# Substitutions in a nanobody against a Sphingomonadaceae toxin

The nanobody covers a surface of its target, a toxin from Sphingomonadaceae, where helices lie beside strands and short loops. Hydrophobic side chains mingle there with charged and polar ones.

Target sequence: MPKIRLTVAARQDLIAIQDHGLEYFGLEAVRVHMQGFERIFALLRTHPAAGEARPDYGDGIRAFSHRPHRVLYHVGEQTILILRILHSAMDAPSALGRRP

Starting binder sequence: QVQLVESGGGLVQPGGSLRLSCAASGFLFDNDVINWVRQPPGKGLEWVSGILWKTNFTTYADSVEGRFTIIRDNDKKMVYLQMTSLKTEDTAVYYCAKDPYDYDGDLSGIKLSGSEGQGTQVTVSS

Computed backbone of the complex, before any changes:
């Protein structure tokens, strides 16, 4: 069963999500939301293909929704690498909206 | 298991351009991510950009997206940071760092592998 690993960027994304949630929604809402990320990571270990394929980002890259966020991850041989955790609004109007 | 050595820093004017280099010695795996992180004067580490070693996946901090480009040369074991439209806020020591691989459910902060060198100073000043 593959290991979950986070990039520096993904860890920063989670910290920012936690800080924003504490400021605007309170501790209990943040705790529930962060537990949701943990459940998704556990799911991805057993079902690496559960997310939407994103070959536009590269071979083996997928995205899994945890509203309002999306978990962008790479499926390796023995590793599920969490690349970014982005707010869905920031992902949709990509500045790189160019040919693939 | 890998050592990363940064170079290419210098003094530039606002609006200028500079390319940083990161030379890797040792072994990198397909799922390794090489990052640029920076430390502005009197501040903590700030992540800048990352690239997956064997795919074309790149990602950028909001503050540098559209201005900085991370580039990889696997044959030469090099990673570059092409910086353009430089601002005084980009002044920092820049480090090239490999992501740590271990995650045990602890989200207590950013951890770097310790594979980075002494950094390279970028100063943007008129």
């Amino acid at each position: 069963m593959p290991k979950i690993r986070l990039t520096v960027a993904a860890r920063q994304d989670l910290i920012a999500i936690q800080d924003h949630g504490l400021e605007y929604f309170g501790l209990e809402a943040v705790r529930v939301h962060m537990q949701g990320f943990e459940r998704i990571f556990a799911l991805l270990r057993t079902h690496p293909a559960a997310g939407e394929a994103r070959p536009d980002y590269g071979d083996g890259i997928r995205a899994f929704s945890h509203r309002p966020h999306r978990v962008l991850y790479h499926v390796g041989e023995q590793t599920i690498l969490i690349l970014r955790i982005l707010h869905s609004a920031m992902d949709a109007p990509s500045a790189l909206g160019r040919r693939p | 298991q890998v050592q990363l050595v940064e170079s290419g820093g210098g003094l530039v004017q606002p609006g200028g351009s500079l390319r940083l280099s990161c030379a890797a010695s040792g072994f990198l795996f397909d799922n390794d991510v090489i990052n640029w992180v920076r430390q502005p004067p009197g501040k903590g580490l700030e992540w800048v950009s990352g690239i997956l070693w064997k795919t074309n996946f790149t990602t950028y901090a909001d503050s540098v997206e559209g201005r900085f480009t991370i580039i990889r040369d696997n044959d030469k074991k090099m990673v570059y940071l092409q910086m353009t439209s430089l601002k005084t806020e980009d002044t920092a020591v820049y480090y090239c760092a490999k992501d740590p691989y271990d995650y045990d459910g602890d989200l207590s902060g950013i951890k770097l592998s310790g594979s980075e060198g002494q950094g390279t100073q970028v100063t943007v000043s008129s």

All structures and outcomes here are computed from models of the interface, and none is measured. Residues are numbered sequentially along each chain, without an antibody numbering scheme. Each design is built from and compared with the incumbent, the best design so far.

## T59D

The T59D variant's predicted affinity is lower than that of the starting design. Binder T59 packs against target R84 and hydrogen-bonds to it. Aspartate keeps the packing and trades the hydrogen bond for a salt bridge, which may not repay the cost of drawing a charge out of water.

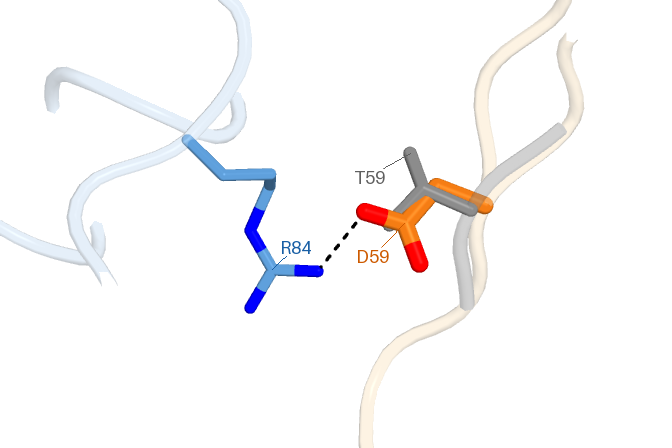
T59D beside target R84, with the old side chain gray, the new one orange and the target's residues blue. Throughout, dashed lines are the polar contacts of just the one model drawn; some don't hold up in repeat predictions, and the text doesn't count them.

## N31E

With N31E, predicted binding holds about steady. Glutamate preserves the asparagine's hydrogen bond to target T79, adds packing there and bonds to the backbone of target E77. These extra contacts bring no evident gain, so N31 stays.

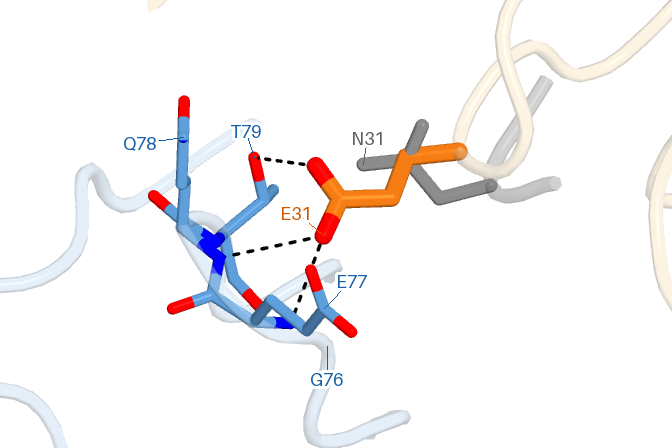
N31E with target G76, E77, Q78 and T79.

## T59Q

The model suggests that T59Q leaves affinity far lower than before. The longer glutamine reaches target A9 and the L83 backbone but abandons R84, and binder N31 loses its hydrogen bond to target T79. Compact, neutral threonine seems to fit beside R84 better than either replacement.

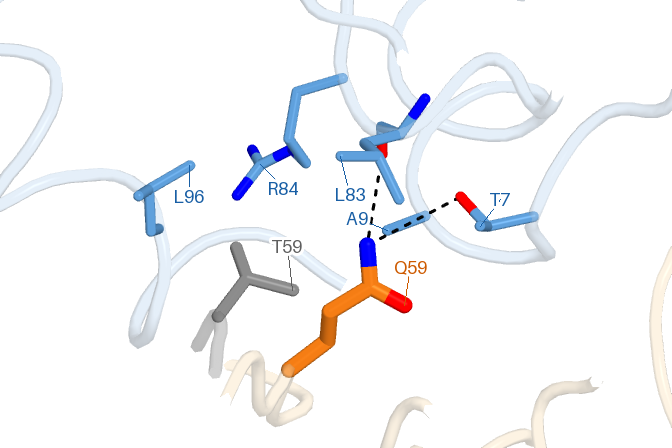
T59Q with target A9, L83 and R84.

## Y101E

Consider Y101E. Relative to the incumbent, predicted affinity is greatly raised, and the substitution is carried forward. Tyrosine only grazes target R5, and glutamate only grazes target R11. Elsewhere, binder P100 gains packing against R11, and binder L112 replaces D99 in packing against target V8. An acid plausibly suits these nearby arginines, although the direct contacts do not explain so large a gain.

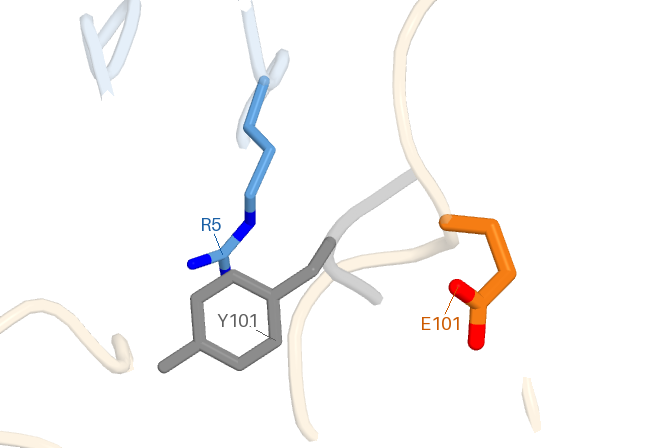
Y101E near target R5.

## G114V

The G114V variant's predicted affinity is higher than the incumbent's. Glycine makes no lasting contact, whereas valine rests against V8 in a target helix, probably covering more of that hydrophobic side chain. The incumbent becomes Y101E+G114V.

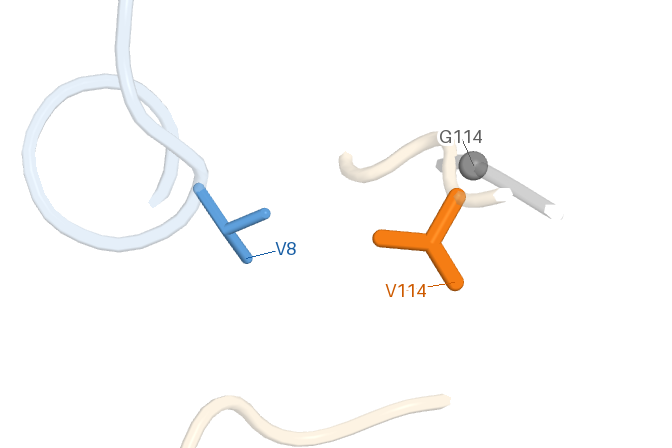
G114V beside target V8.

## E101Y

With E101Y, predicted binding deteriorates. In the incumbent, E101 merely brushes target R5. The restored tyrosine packs against target R11 and makes a backbone hydrogen bond with target L6, while binder D102 gains a salt bridge to R5. However, binder P100 and L112 lose packing against target R11 and Q12, respectively. Those losses, or the missing negative charge, may outweigh the gains.

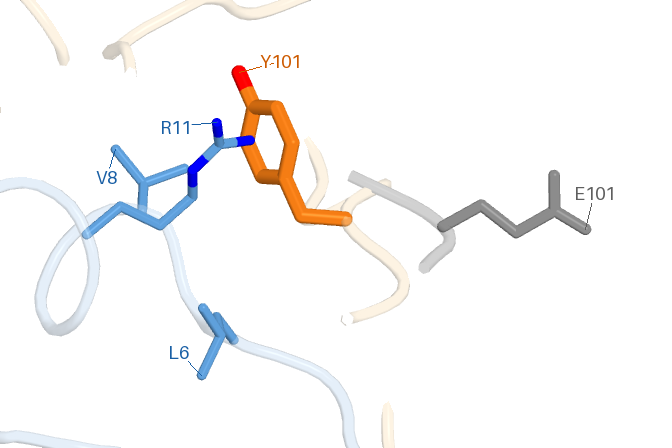
E101Y with target L6, V8 and R11.

## N31E on Y101E+G114V

The model suggests that N31E leaves affinity about where it was. This time the hydrogen bond to target T79 disappears, and glutamate only skims target R5 and L81. That bond appears to matter little here, and the incumbent stands.

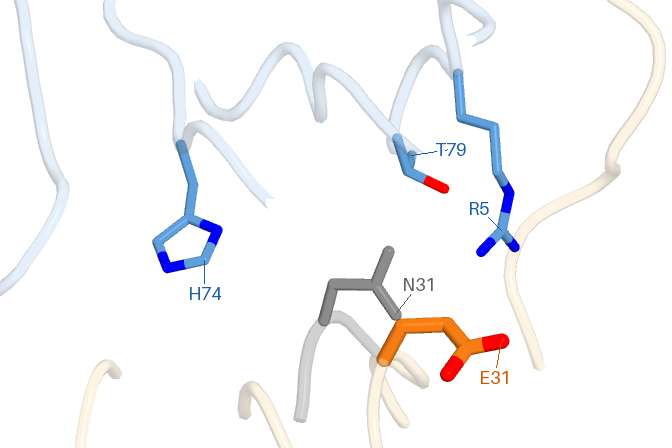
N31E with target R5, H74 and T79.

## K111N+V114T

Consider K111N+V114T. Predicted affinity is neither appreciably raised nor lowered, and the pair is not kept. Binder K111 lies at the fringe of target R11 and I15, while asparagine brings a backbone hydrogen bond to R11. Threonine, similar in shape to valine, preserves the packing against target V8.

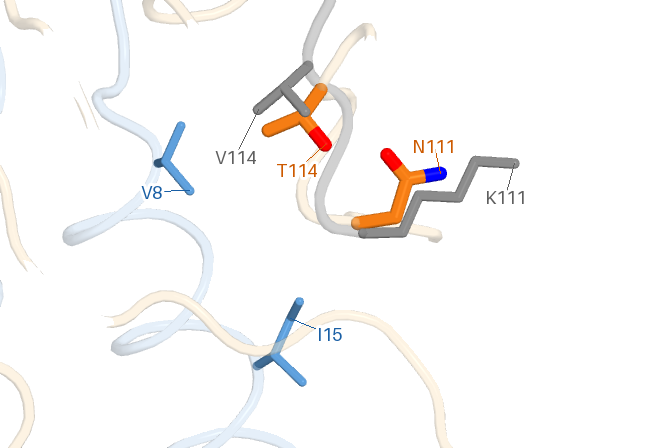
K111N+V114T with target V8 and I15.

## T58R+L107Y

The T58R+L107Y variant's predicted affinity is far lower than the incumbent's. Binder L107 nestles among target L14, M34, E38 and F41, with a backbone hydrogen bond to E38. Tyrosine packs only against target L6 and L14, and binder Y103, I110 and V114 each lose packing. Position 58 goes from no stable contact to a glancing one with target A95. Disruption around position 107 is a plausible cause, but neither substitution is isolated.

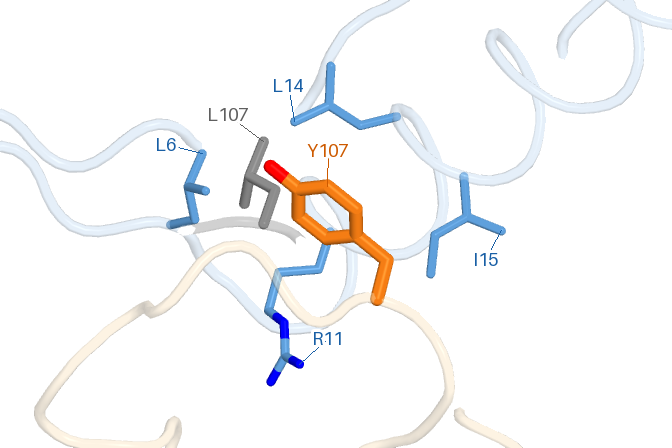
L107Y with target L6, R11, L14 and I15, the old binder overlaid on the new pose.

## L107F

With L107F, predicted binding deteriorates. Phenylalanine retains leucine's packing partners and adds target F37, and binder D106 is no longer close to the like charge of target E38. Yet the backbone hydrogen bond to E38 is lost, suggesting that the ring fits only by displacing the binder's loop.

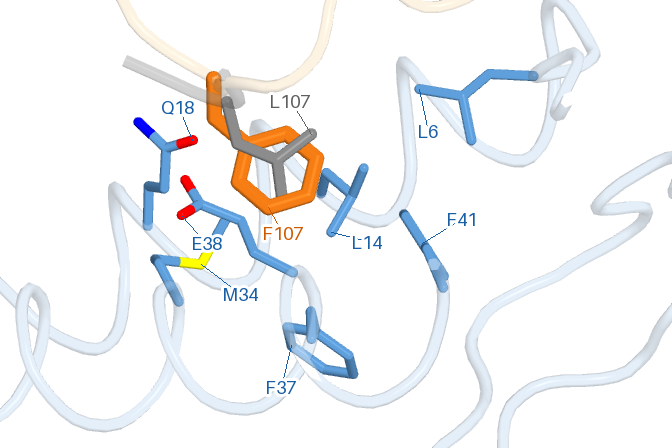
L107F among target L14, M34, F37, E38 and F41.

## T55Y+L107Y

The model suggests that T55Y+L107Y leaves affinity lower than before. Binder position 55, previously marginal, now packs against target H74, while binder L52 shifts from H74 to target L83. Binder Y107 contacts target L14, I15 and M34 and hydrogen-bonds to Q18, but gives up E38 and F41. This again fits a preference for leucine, though T55Y may contribute.

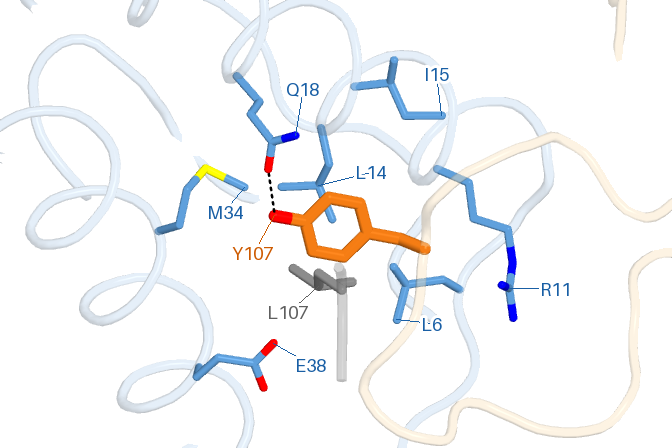
L107Y with target L14, I15, Q18, M34 and E38, the old binder overlaid on the new pose.

## F57Y+E101Y

Consider F57Y+E101Y. Relative to the incumbent, predicted affinity is greatly lowered. Either ring at binder position 57 lies against the target's Y57, I61, L72 and L83. Binder Y101 again packs against target R11 as binder P100 loses that contact. Because E101Y alone costs less, F57Y probably adds a penalty, perhaps by placing a hydroxyl in a largely hydrophobic patch.

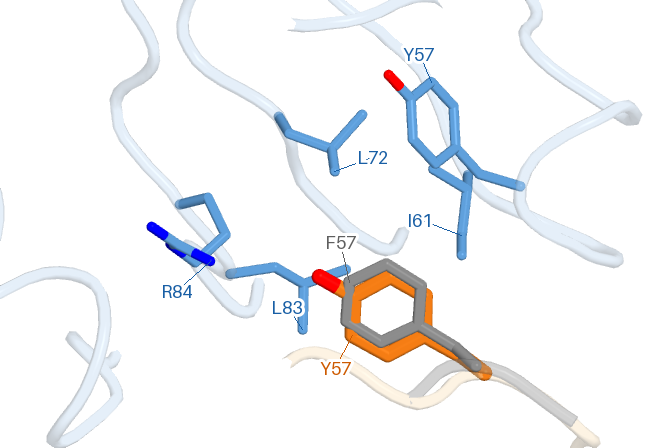
Binder F57Y with target Y57, I61, L72 and L83.

## Y103W

The Y103W variant's predicted affinity is about the same as the incumbent's. Tryptophan keeps tyrosine's packing against target I4, L6 and F41, adding contact with E38 and a backbone hydrogen bond with I4. Binder D99 and D102 also engage target R5. The site seems to accept either aromatic ring, and Y103 stays.

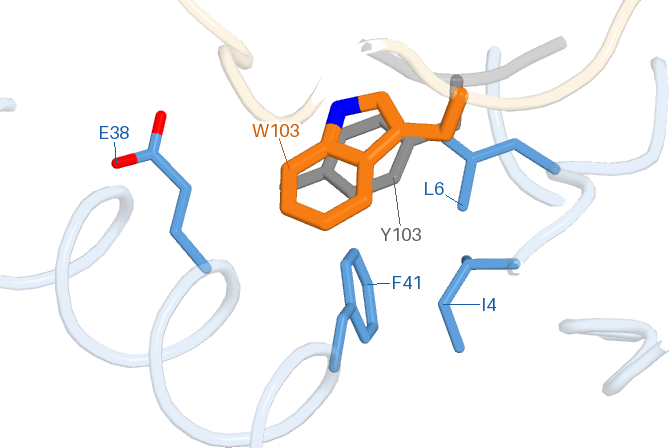
Y103W with target I4, L6, E38 and F41.

## K111R

With K111R, predicted binding holds about steady. Both side chains are positive and make only slight contact with target R11 and I15, so the exchange presumably changes little at the interface. Lysine is retained.

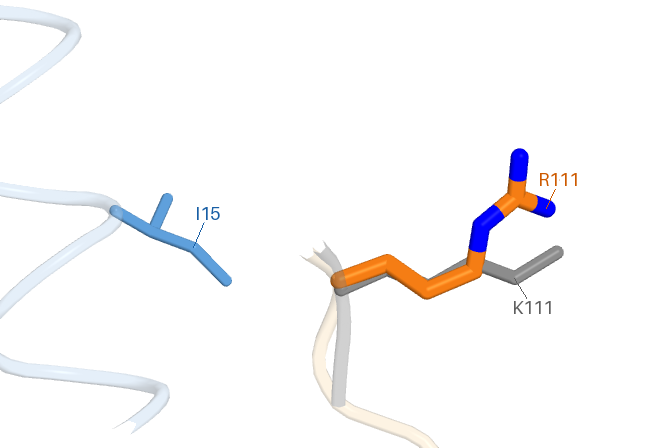
K111R near target I15.

## L52H+I110F

The model suggests that L52H+I110F leaves affinity lower than before. Histidine, like leucine, packs against target H74. Phenylalanine keeps isoleucine's contacts with target R11 and I15 but misses L14. Binder N31 gains contacts, while W47, F57 and L112 each lose some packing. Poorer hydrophobic fit could explain the decline, which cannot be assigned to either substitution alone.

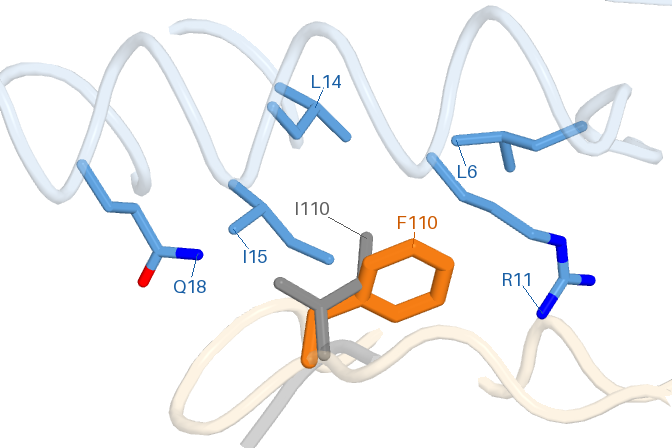
I110F with target R11, L14 and I15.

## T59Y

Consider T59Y. Relative to the incumbent, predicted affinity is lowered. Tyrosine spreads across target A9, L83, R84 and L96 but forfeits threonine's hydrogen bond to R84. Binder W47 loses packing against target Q12 and R84, as does binder F57 against target L72. The large ring seems to gain its contacts at its neighbors' expense.

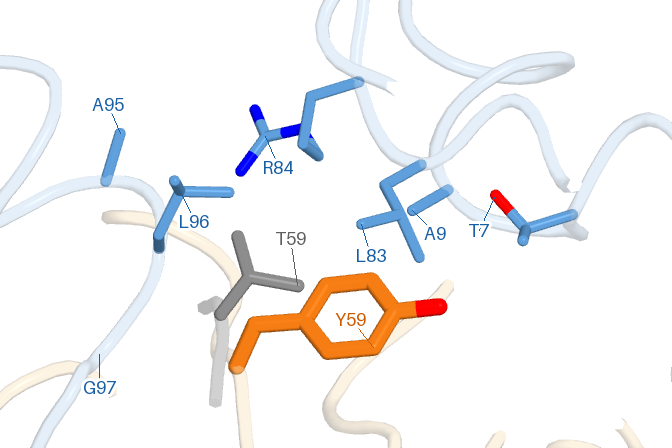
T59Y with target A9, L83, R84 and L96.

## S108N

The S108N variant's predicted affinity is much the same as the incumbent's. Serine and asparagine alike scarcely reach target E38, as expected of a peripheral position, and serine stays.

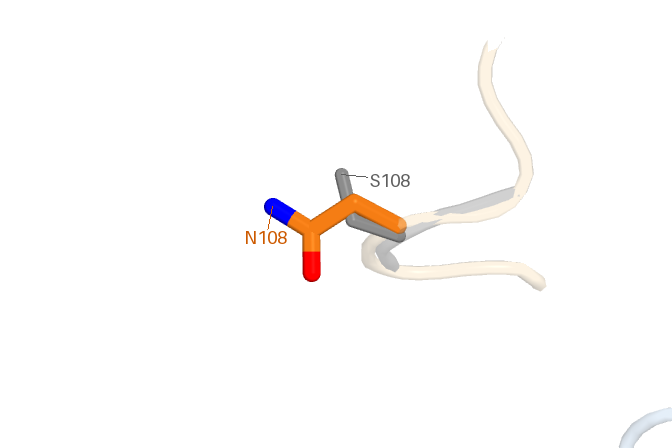
S108N, with no target residue close enough to be drawn.

## N31E+P100E

With N31E+P100E, predicted binding improves, and both substitutions join the incumbent. Binder E31 keeps the hydrogen bond to target T79, packs against G76 and bonds to the backbone of E77, Q78 and T79. Backbone amides are natural partners for a carboxylate.

Binder E100 gives up proline's packing against target R11 and only brushes R5, but binder E101 now packs against R11 and forms a salt bridge with it. Binder V33 also meets target L81. Removing proline may let the loop position E101 better. Since N31E alone is neutral, P100E appears necessary, though whether it suffices is untested.

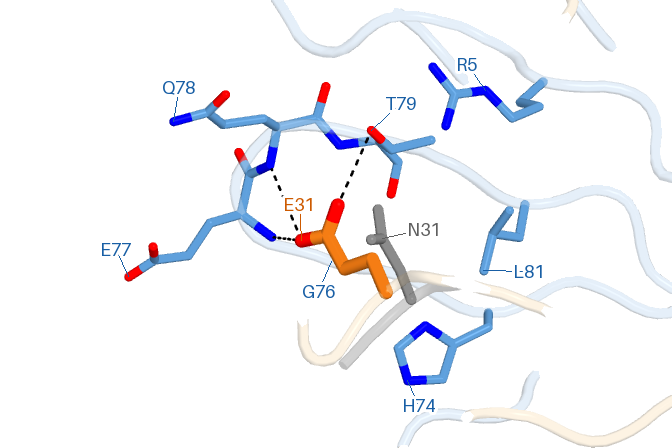
N31E with target G76, E77, Q78 and T79.

## E101K+I110W

The model suggests that E101K+I110W leaves affinity far lower than before. Lysine replaces the salt bridge to target R11 with a close approach of like charges. Tryptophan retains contact with target R11 and I15 and gains Q12 but loses L14. Binder E31 and W47 also shed contacts. Charge repulsion and excess bulk are both plausible causes, and this design cannot separate them.

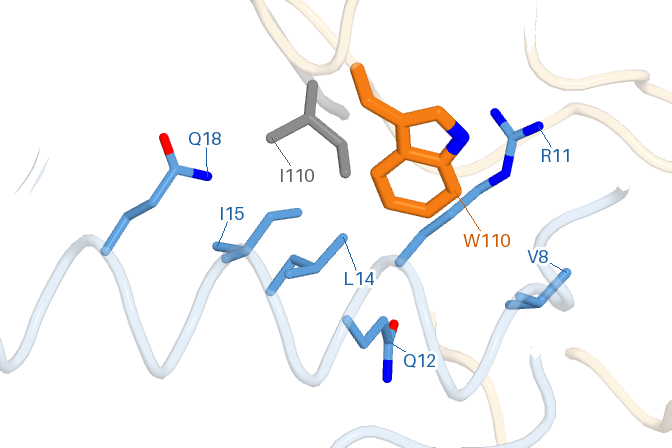
I110W with target R11, Q12, L14 and I15.

## The resulting binder and the target's preferences

The best design overall is N31E+P100E+Y101E+G114V. It is predicted to bind far better than the starting design, and its interface is modelled with confidence.

Final binder sequence: QVQLVESGGGLVQPGGSLRLSCAASGFLFDEDVINWVRQPPGKGLEWVSGILWKTNFTTYADSVEGRFTIIRDNDKKMVYLQMTSLKTEDTAVYYCAKDEEDYDGDLSGIKLSVSEGQGTQVTVSS

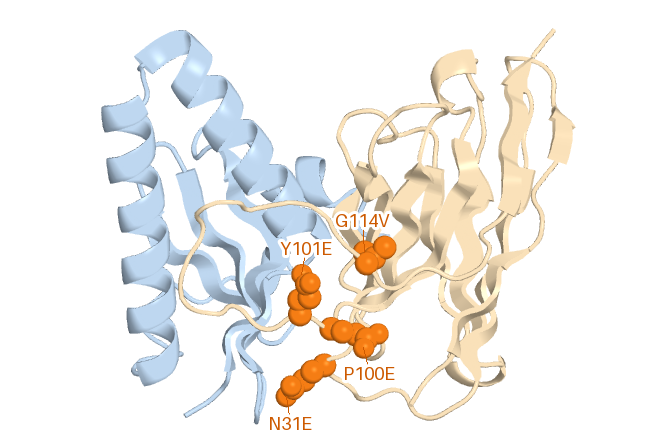
The whole final complex, with the target pale blue, the binder pale orange and the side chains that differ from the start as orange spheres.

The predictions favor closely fitted hydrophobic side chains over the target's helices. Binder L107 sits among target L14, M34 and F41, and binder I110 lies against target R11, L14 and I15. Binder W47, L112 and V114 gather around target V8, and a small branched residue at 114 is preferred to glycine. On the strands, binder F57 covers target I61, L72 and L83, while tyrosine or tryptophan at binder position 103 covers target I4 and L6.

Among polar residues, the predictions favor threonine at binder position 59, hydrogen-bonded to target R84, and negative charge facing target K3, R5 and R11. Glutamate at binder position 101 has the clearest support, with the unvaried D102 supplying further salt bridges. Glutamates at 31 and 100 help when introduced together. Positions 108 and 111 tolerate the polar exchanges tried, without benefit.

The changes to avoid, on these predictions, are aspartate, glutamine or tyrosine at 59, tyrosine at 101 and aromatic rings at 107. Lysine at 101, tyrosine at 57 and aromatic rings at 110 are also suspect, though tested only in pairs. Throughout, the models favor side chains that match the local charge and shape while leaving their neighbors' packing intact.